Client: The target is a phage protein: MKQTNEFIVLRENQRGYFLSKFGNKEGVLSIDGTYVNELNCALFIPYENYLNNKKRIKNLAKLLDCEIIKVNAEYTLTHPNGSEVEVIKEVSVIDRIHDVLSSINRQ

The starting nanobody, numbered sequentially, is: EVQLVESGGGLVQPGGSLRLSCAASGSLSSILAMAWYRQAPGKGRELVAGIASDGRTKYADSVKGRFTISRDNAKNTLYLQMNSLRPEDTAVYYCAFYNLVPRTNDVYDYWGQGTLVTVSS

Folding the sequences together gives this model.
């Protein structure tokens, strides 16, 4: 099973660290932001938020001396043994009754 | 709601000094950066100085060595010390705070109304 996600990260030009919403000021974890070397800990700005707020995010990036990077993430989901993961769909009661009746008629 | 109020603008002679203040009222959290911008008549708004939440600062080349951005220990007030002022520094100065919505990671900003700085003989 594959899933995709699109988001923006801000990477500082000086060290190449990513803006994160987690801080580490003197033994206190803060939401006020900091910079981390790990992409997985970066602040992920939804790509649609960037599209709707281009000027604001470009202004912030210039202020922070960051480049704006679009990340296209693809997740491949398998069980640990490598077998495929099935998609679980929400179905209505009417759809479930129809599926049962169709199954009975074909047997 | 957050409101930003600038003060400290005025008329000053070339070579003079001014100190701008930006007081924030309301509940402040999730600040990513704070900055001073300026806009001269007939021109676009430009960044003057900025300070990131980790304390790092940035300055426009035209003001380096003359202007100093700072904030107080409570982090509710942003300052701009302007020394060796020149006629080209004449502009309306705006403070801006860039904030994060923690649940959605949306970025938004707050702006003050501006304070006028006029540098002339």
């Amino acid at each position: 099973m594959k899933q995709t996600n699109e988001f923006i990260v801000l990477r500082e030009n000086q060290r190449g660290y990513f803006l994160s919403k987690f801080g580490n000021k003197e033994g206190v974890l803060s939401i006020d932001g900091t910079y981390v070397n790990e992409l997985n800990c970066a602040l992920f700005i939804p790509y649609e938020n960037y599209l709707n707020n281009k000027k604001r995010i470009k202004n912030l990036a210039k202020l922070l001396d960051c480049e704006i990077i679009k990340v296209n993430a693809e997740y491949t989901l398998t069980h640990p043994n490598g077998s495929e993961v099935e998609v679980i769909k929400e179905v209505s009661v009417i759809d479930r009754i129809h599926d049962v009746l169709s199954s009975i008629n074909r047997q | 709601e957050v409101q930003l109020v600038e003060s400290g603008g005025g008329l000053v002679q070339p070579g003079g000094s001014l100190r701008l203040s930006c007081a924030a009222s309301g509940s402040l959290s999730s600040i990513l950066a704070m900055a001073w911008y300026r806009q001269a008549p007939g021109k676009g708004r430009e960044l003057v100085a900025g300070i990131a939440s980790d304390g790092r600062t940035k300055y426009a080349d035209s003001v380096k060595g003359r202007f100093t951005i700072s904030r107080d220990n409570a982090k509710n007030t942003l300052y701009l010390q302007m020394n060796s002022l020149r006629p080209e520094d004449t502009a309306v100065y705006y403070c801006a705070f860039y904030n994060l919505v923690p649940r959605t990671n949306d970025v938004y900003d707050y702006w003050g109304q501006g304070t006028l700085v006029t540098v002339s003989s």

Consultant: All structures and outcomes here are predictions, untested by experiment.

Client: What happens with N to D at position 99 and R to E at 103?

Consultant: Predicted affinity increases greatly. Neither CDR3 position holds a steady contact before or after, and the pose shifts, costing binder S53 its hydrogen bond to the target's G33 backbone. Contacts don't explain the gain, though added negative charge may suit a site bearing target K21, R56 and K62. This design becomes the parent sequence.

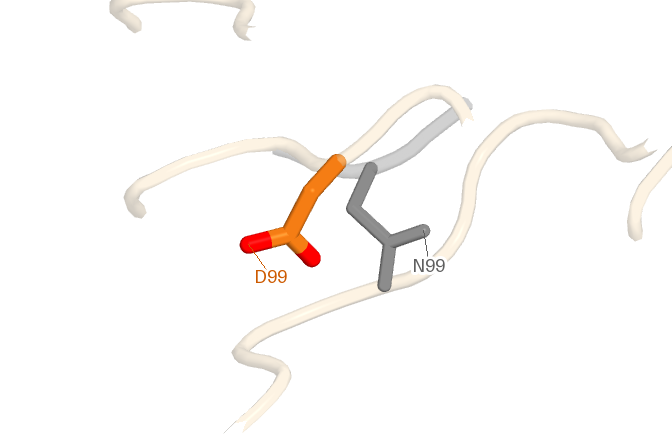
N to D at position 99, with no target residue near enough to draw; close-ups show old side chains gray, new ones orange and target residues blue. In every panel, a dashed line is a polar contact in that particular model; a bond that most other predictions lack is treated as absent in the text.

Client: And Y to R at position 98, with P to Q at 102?

Consultant: The modelled interaction gets much weaker, with no reliable placement. In CDR3, Y98 rests against target R56, N59, L60 and L63, while P102's backbone hydrogen-bonds to target K21. Arginine probably suits that partly greasy, positive patch poorly, but either change could be responsible.

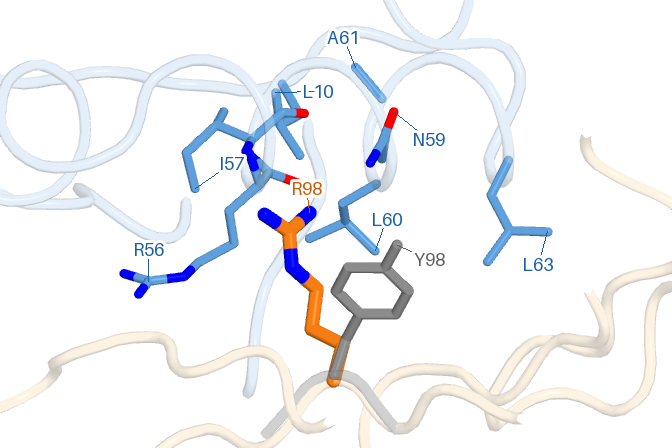
Y to R at position 98, overlaid on the parent pose near target R56, L60 and L63.

Client: What about Y to F at position 98 and T to D at 104?

Consultant: This pair is expected to reduce affinity sharply, leaving the pose uncertain. Phenylalanine keeps the ring but drops the hydroxyl, while aspartate puts charge where CDR3's T104 grazes target P46. Their effects can't be separated.

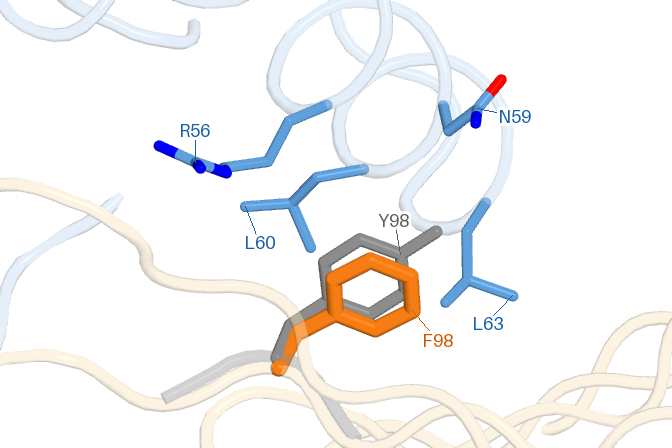
Y to F at position 98, overlaid on the parent pose near target R56, N59, L60 and L63.

Client: D to N at position 54, and L to I at 100?

Consultant: Predicted affinity decreases substantially. In CDR2, D54 hydrogen-bonds to target T34 despite sitting near the like-charged D32; N54 makes no lasting contact. CDR3's L100 touches target K21 and L43, but isoleucine keeps only L43. The pose shifts, bringing binder L32 against target L60 and breaking binder R56's salt bridge to target E12.

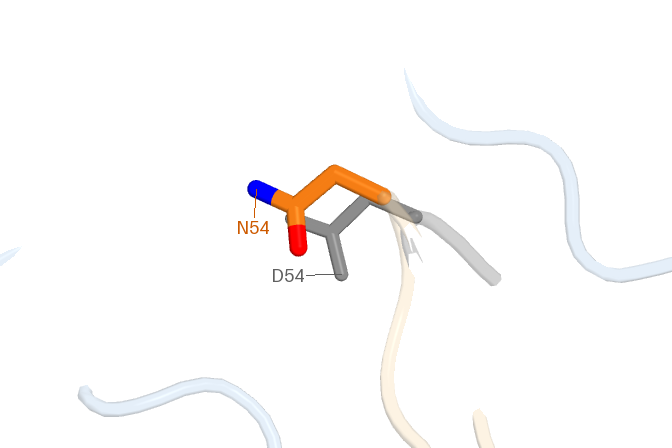
D to N at position 54, with the old binder overlaid on the new pose and no target residue near enough to draw.

Client: How about I to L at position 51 and R to E at 56?

Consultant: The modelled interaction weakens greatly, and no dependable pose emerges. In CDR2, I51 only brushes target L63, but R56 pairs with target E12 and hydrogen-bonds to target Y35. Glutamate could turn that charge attraction into repulsion.

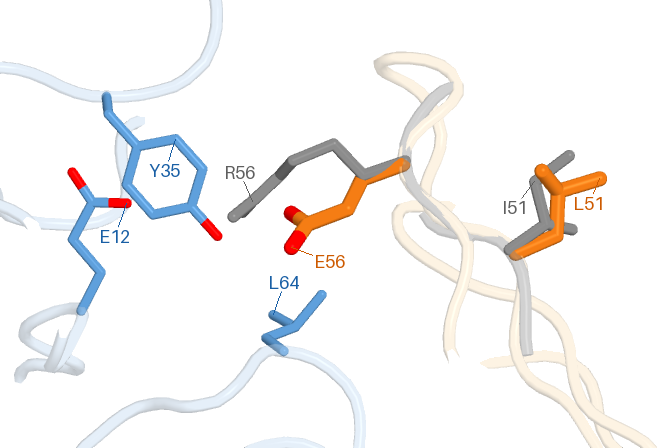
R to E at position 56 and I to L at 51, overlaid on the parent pose near target E12, Y35 and L64.

Client: M to T at position 34, with D to W at 109?

Consultant: Expect a large drop in predicted affinity, with no trustworthy placement. CDR1's M34 hardly reaches target L63, whereas CDR3's D109 forms a salt bridge with target R56. Tryptophan cannot supply that charge, and threonine might disturb the nanobody's own core.

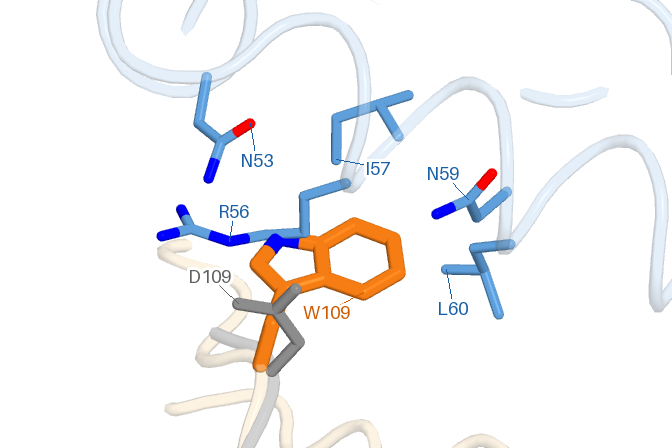
D to W at position 109, overlaid on the parent pose near target N53, R56 and N59.

Client: Y to W at position 98 and D to N at 106?

Consultant: These changes are expected to enhance affinity. W98 keeps contact with target N59, L60 and L63 and hydrogen-bonds to the target's R56 backbone, plausibly through its ring NH. CDR3's N106 lies against target N49, as aspartate does. The pose shifts, and binder L32 gains contact with target L60. Neither change earns sole credit, and both enter the parent sequence.

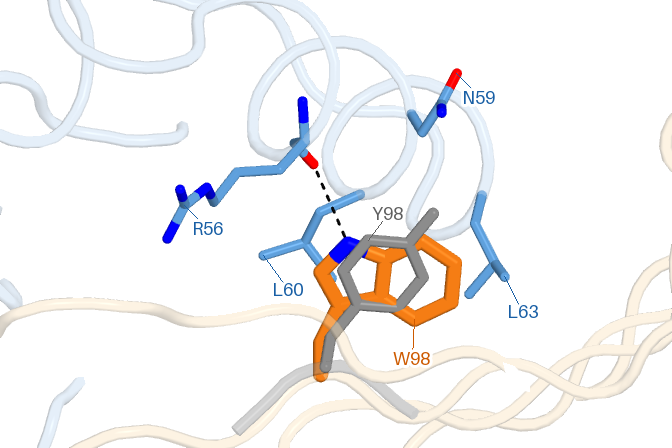
Y to W at position 98, beside target R56, N59, L60 and L63.

Client: What of G to A at position 50 and P to H at 102?

Consultant: The modelled interaction becomes far weaker, and the pose is unresolved. G50 in CDR2 skims target L63, perhaps leaving little room for a methyl group. Replacing P102 may also loosen the loop that presents its backbone to target K21.

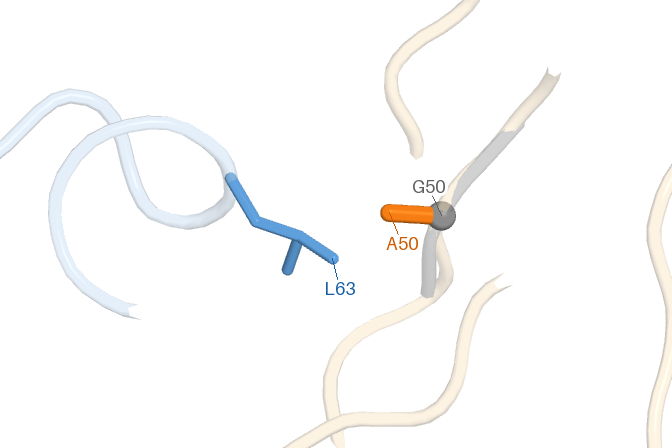
G to A at position 50, overlaid on the parent pose near target L63.

Client: L to A at position 32, plus T to G at 104?

Consultant: Predicted affinity falls steeply. In CDR1, alanine still meets target L60, with less hydrophobic surface, and G104 lightly touches target P46 and N49. Binder N105 loses its hydrogen bond to target K21, and binder V107 loses target I45 and N49, suggesting a disturbed CDR3. New contacts from binder R56 and V107, to target L64 and L60 respectively, apparently don't compensate.

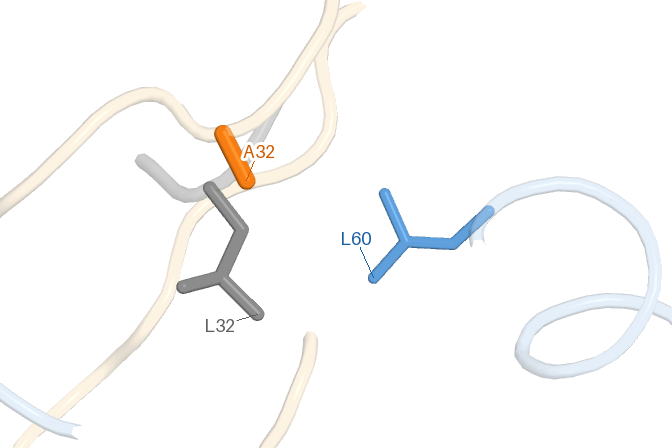
L to A at position 32, beside target L60.

Client: A to R at position 33 and Y to Q at 108?

Consultant: They are expected to reduce affinity greatly, and the binder finds no clear placement. CDR1's small A33 sits against target L63, where a long, charged arginine probably fits badly. CDR3's Y108 has only glancing contact with target N49 and R56.

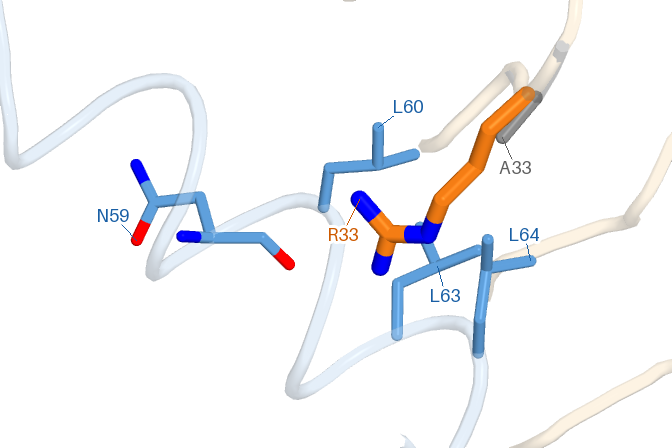
A to R at position 33, overlaid on the parent pose near target L60, L63 and L64.

Client: R to E at position 56, now with Y to F at 108?

Consultant: The modelled interaction gets considerably weaker, without a credible pose. In this parent sequence, binder R56 merely grazes target E12, Y35 and L64, and Y108 is also peripheral. Lost contacts explain little, though repulsion from E12 remains possible.

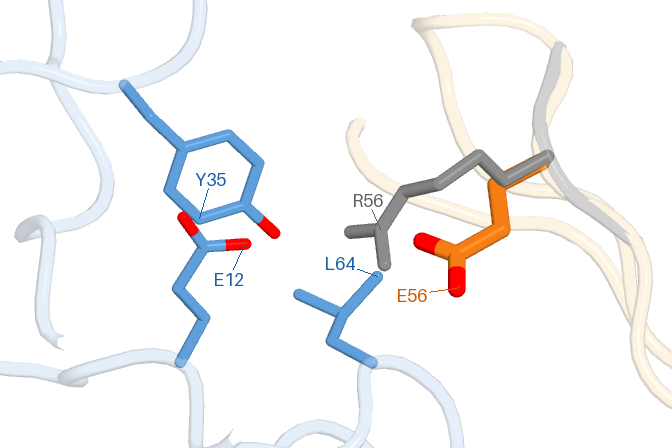
R to E at position 56, overlaid on the parent pose near target E12, Y35 and L64.

Client: Y to A at position 108 and D to T at 109?

Consultant: Predicted affinity decreases sharply, and the placement is unreliable. D109 still leans on target R56, though without the earlier salt bridge. Threonine removes the negative charge there, while alanine removes a ring that may support CDR3.

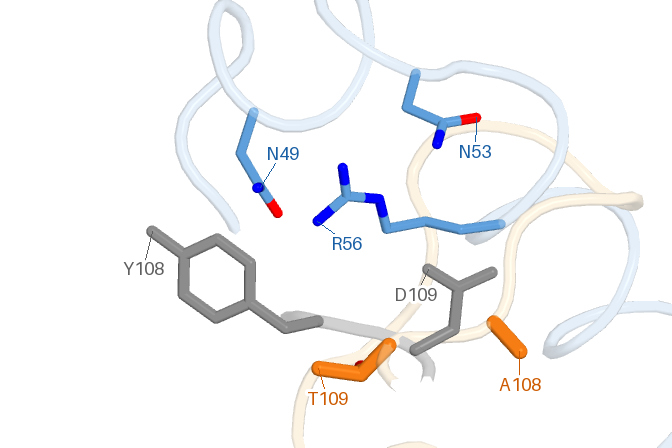
Y to A at position 108 and D to T at 109, overlaid on the parent pose near target N49, N53 and R56.

Client: And Y to F at position 108 with D to S at 109?

Consultant: This design is also expected to reduce affinity greatly, with no settled pose. Keeping the ring is not enough. The missing charge beside target R56 is a shared suspect, although both designs also lose the tyrosine hydroxyl.

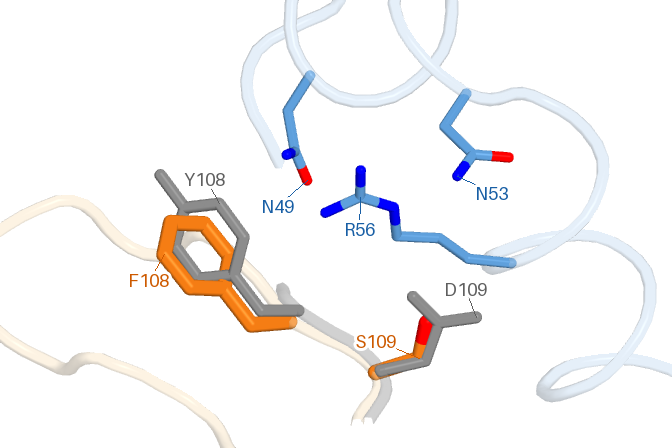
Y to F at position 108 and D to S at 109, overlaid on the parent pose near target N49, N53 and R56.

Client: L to P at position 100, with T to G at 104?

Consultant: The modelled interaction weakens drastically, leaving the pose in doubt. Proline lacks leucine's reach toward target K21 and L43 and constrains the backbone, while glycine adds flexibility. Either could reshape CDR3.

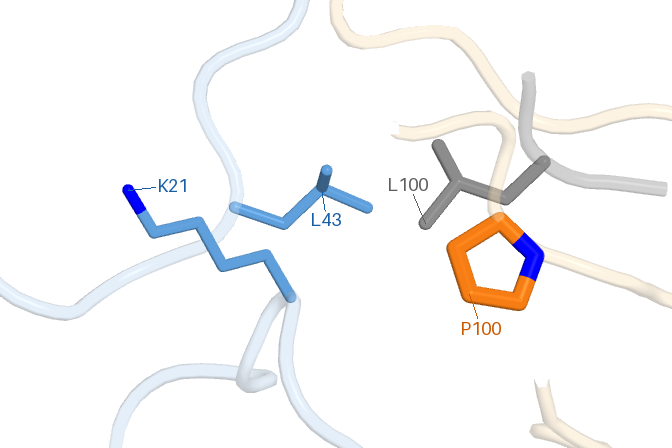
L to P at position 100, near target K21 and L43.

Client: N to G at position 105 and D to G at 109?

Consultant: Predicted affinity drops heavily, and no convincing pose appears. CDR3's N105 hydrogen-bonds to target K21 and the F44 backbone while resting on L43. Glycines remove both that amide and the acid beside target R56, probably costing the loop two anchors.

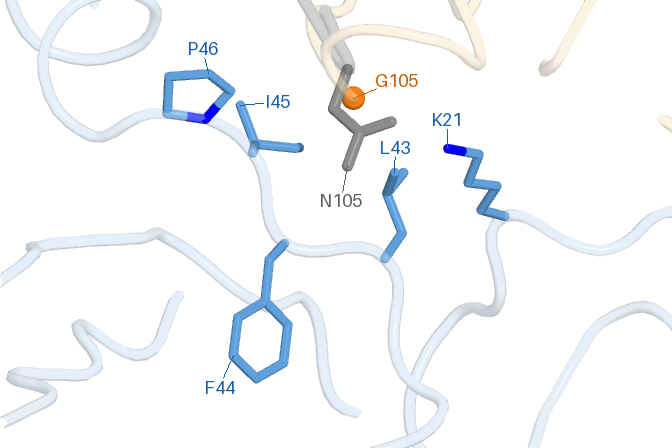
N to G at position 105, overlaid on the parent pose near target K21, L43 and F44.

Client: W to I at position 98, and T to L at 104?

Consultant: A much weaker interaction is predicted, with the placement undetermined. Isoleucine offers neither tryptophan's hydrogen bond to the target's R56 backbone nor its broad face for N59, L60 and L63. Leucine also adds bulk near target P46, so the cause is uncertain.

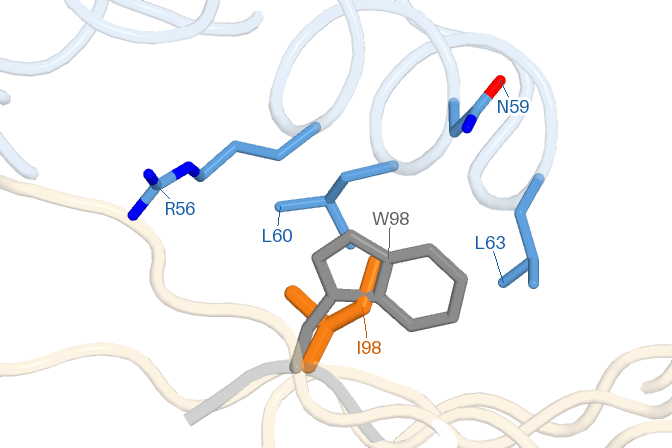
W to I at position 98, overlaid on the parent pose near target R56, N59, L60 and L63.

Client: G to Q at position 50, with L to Y at 100?

Consultant: Predicted affinity decreases greatly. Q50 contacts target L63 and hydrogen-bonds to its backbone, Y100 retains target K21 and L43, and new contacts reach target L43, P46 and N49. However, binder K58 loses target K62 and L63, and W98 loses its hydrogen bond. The larger side chains may displace these anchors.

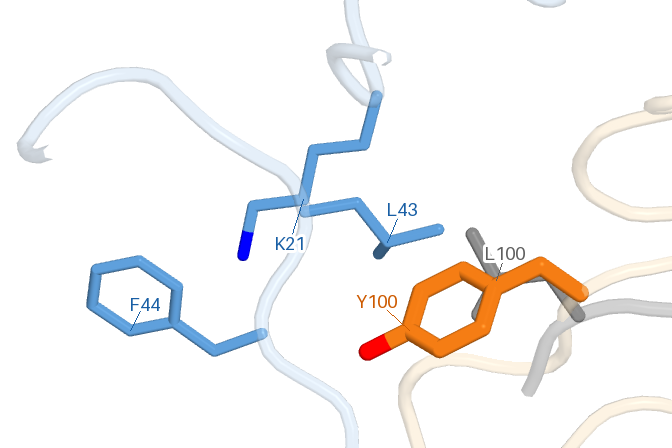
L to Y at position 100, beside target K21, L43 and F44.

Client: Which design comes out best overall?

Consultant: The one carrying W98, D99, E103 and N106. Its predicted affinity is far above the start's, and its interface is modelled with moderate confidence: EVQLVESGGGLVQPGGSLRLSCAASGSLSSILAMAWYRQAPGKGRELVAGIASDGRTKYADSVKGRFTISRDNAKNTLYLQMNSLRPEDTAVYYCAFWDLVPETNNVYDYWGQGTLVTVSS

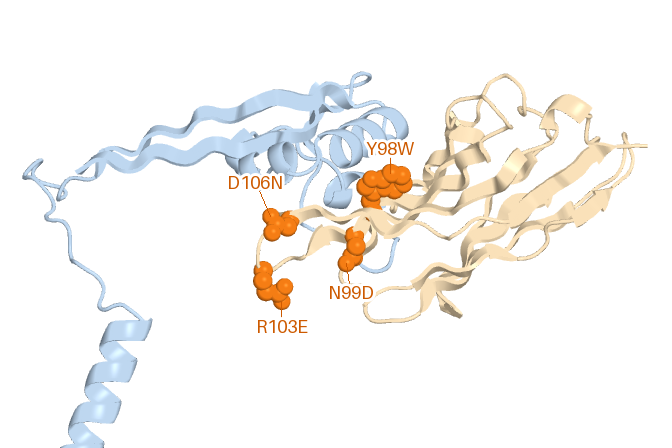
The final complex, target pale blue and binder pale orange, with changed side chains as orange spheres.

Client: So what does this target want from a binder?

Consultant: The predictions favor hydrophobic cover for target L60 and L63, from binder L32, small A33 and A35, and framework L47. W98 adds a broad ring and a hydrogen-bond donor, while K58 reaches the target's K62 backbone and D54 rests on target T34.

Along CDR3, they favor L100, P102 and the N105 amide around target K21, L43 and F44, N106 against N49, V107 against I45 and I57, and acidic D109 beside R56. D99 and E103 are favored together, without direct contacts.

They argue against enlarging binder positions 33 and 50, reversing the charge at 56, removing the ring at 98 or the acid at 109, and replacing P102, T104 or Y108. Because every change comes paired with another, these single-position preferences remain inferences.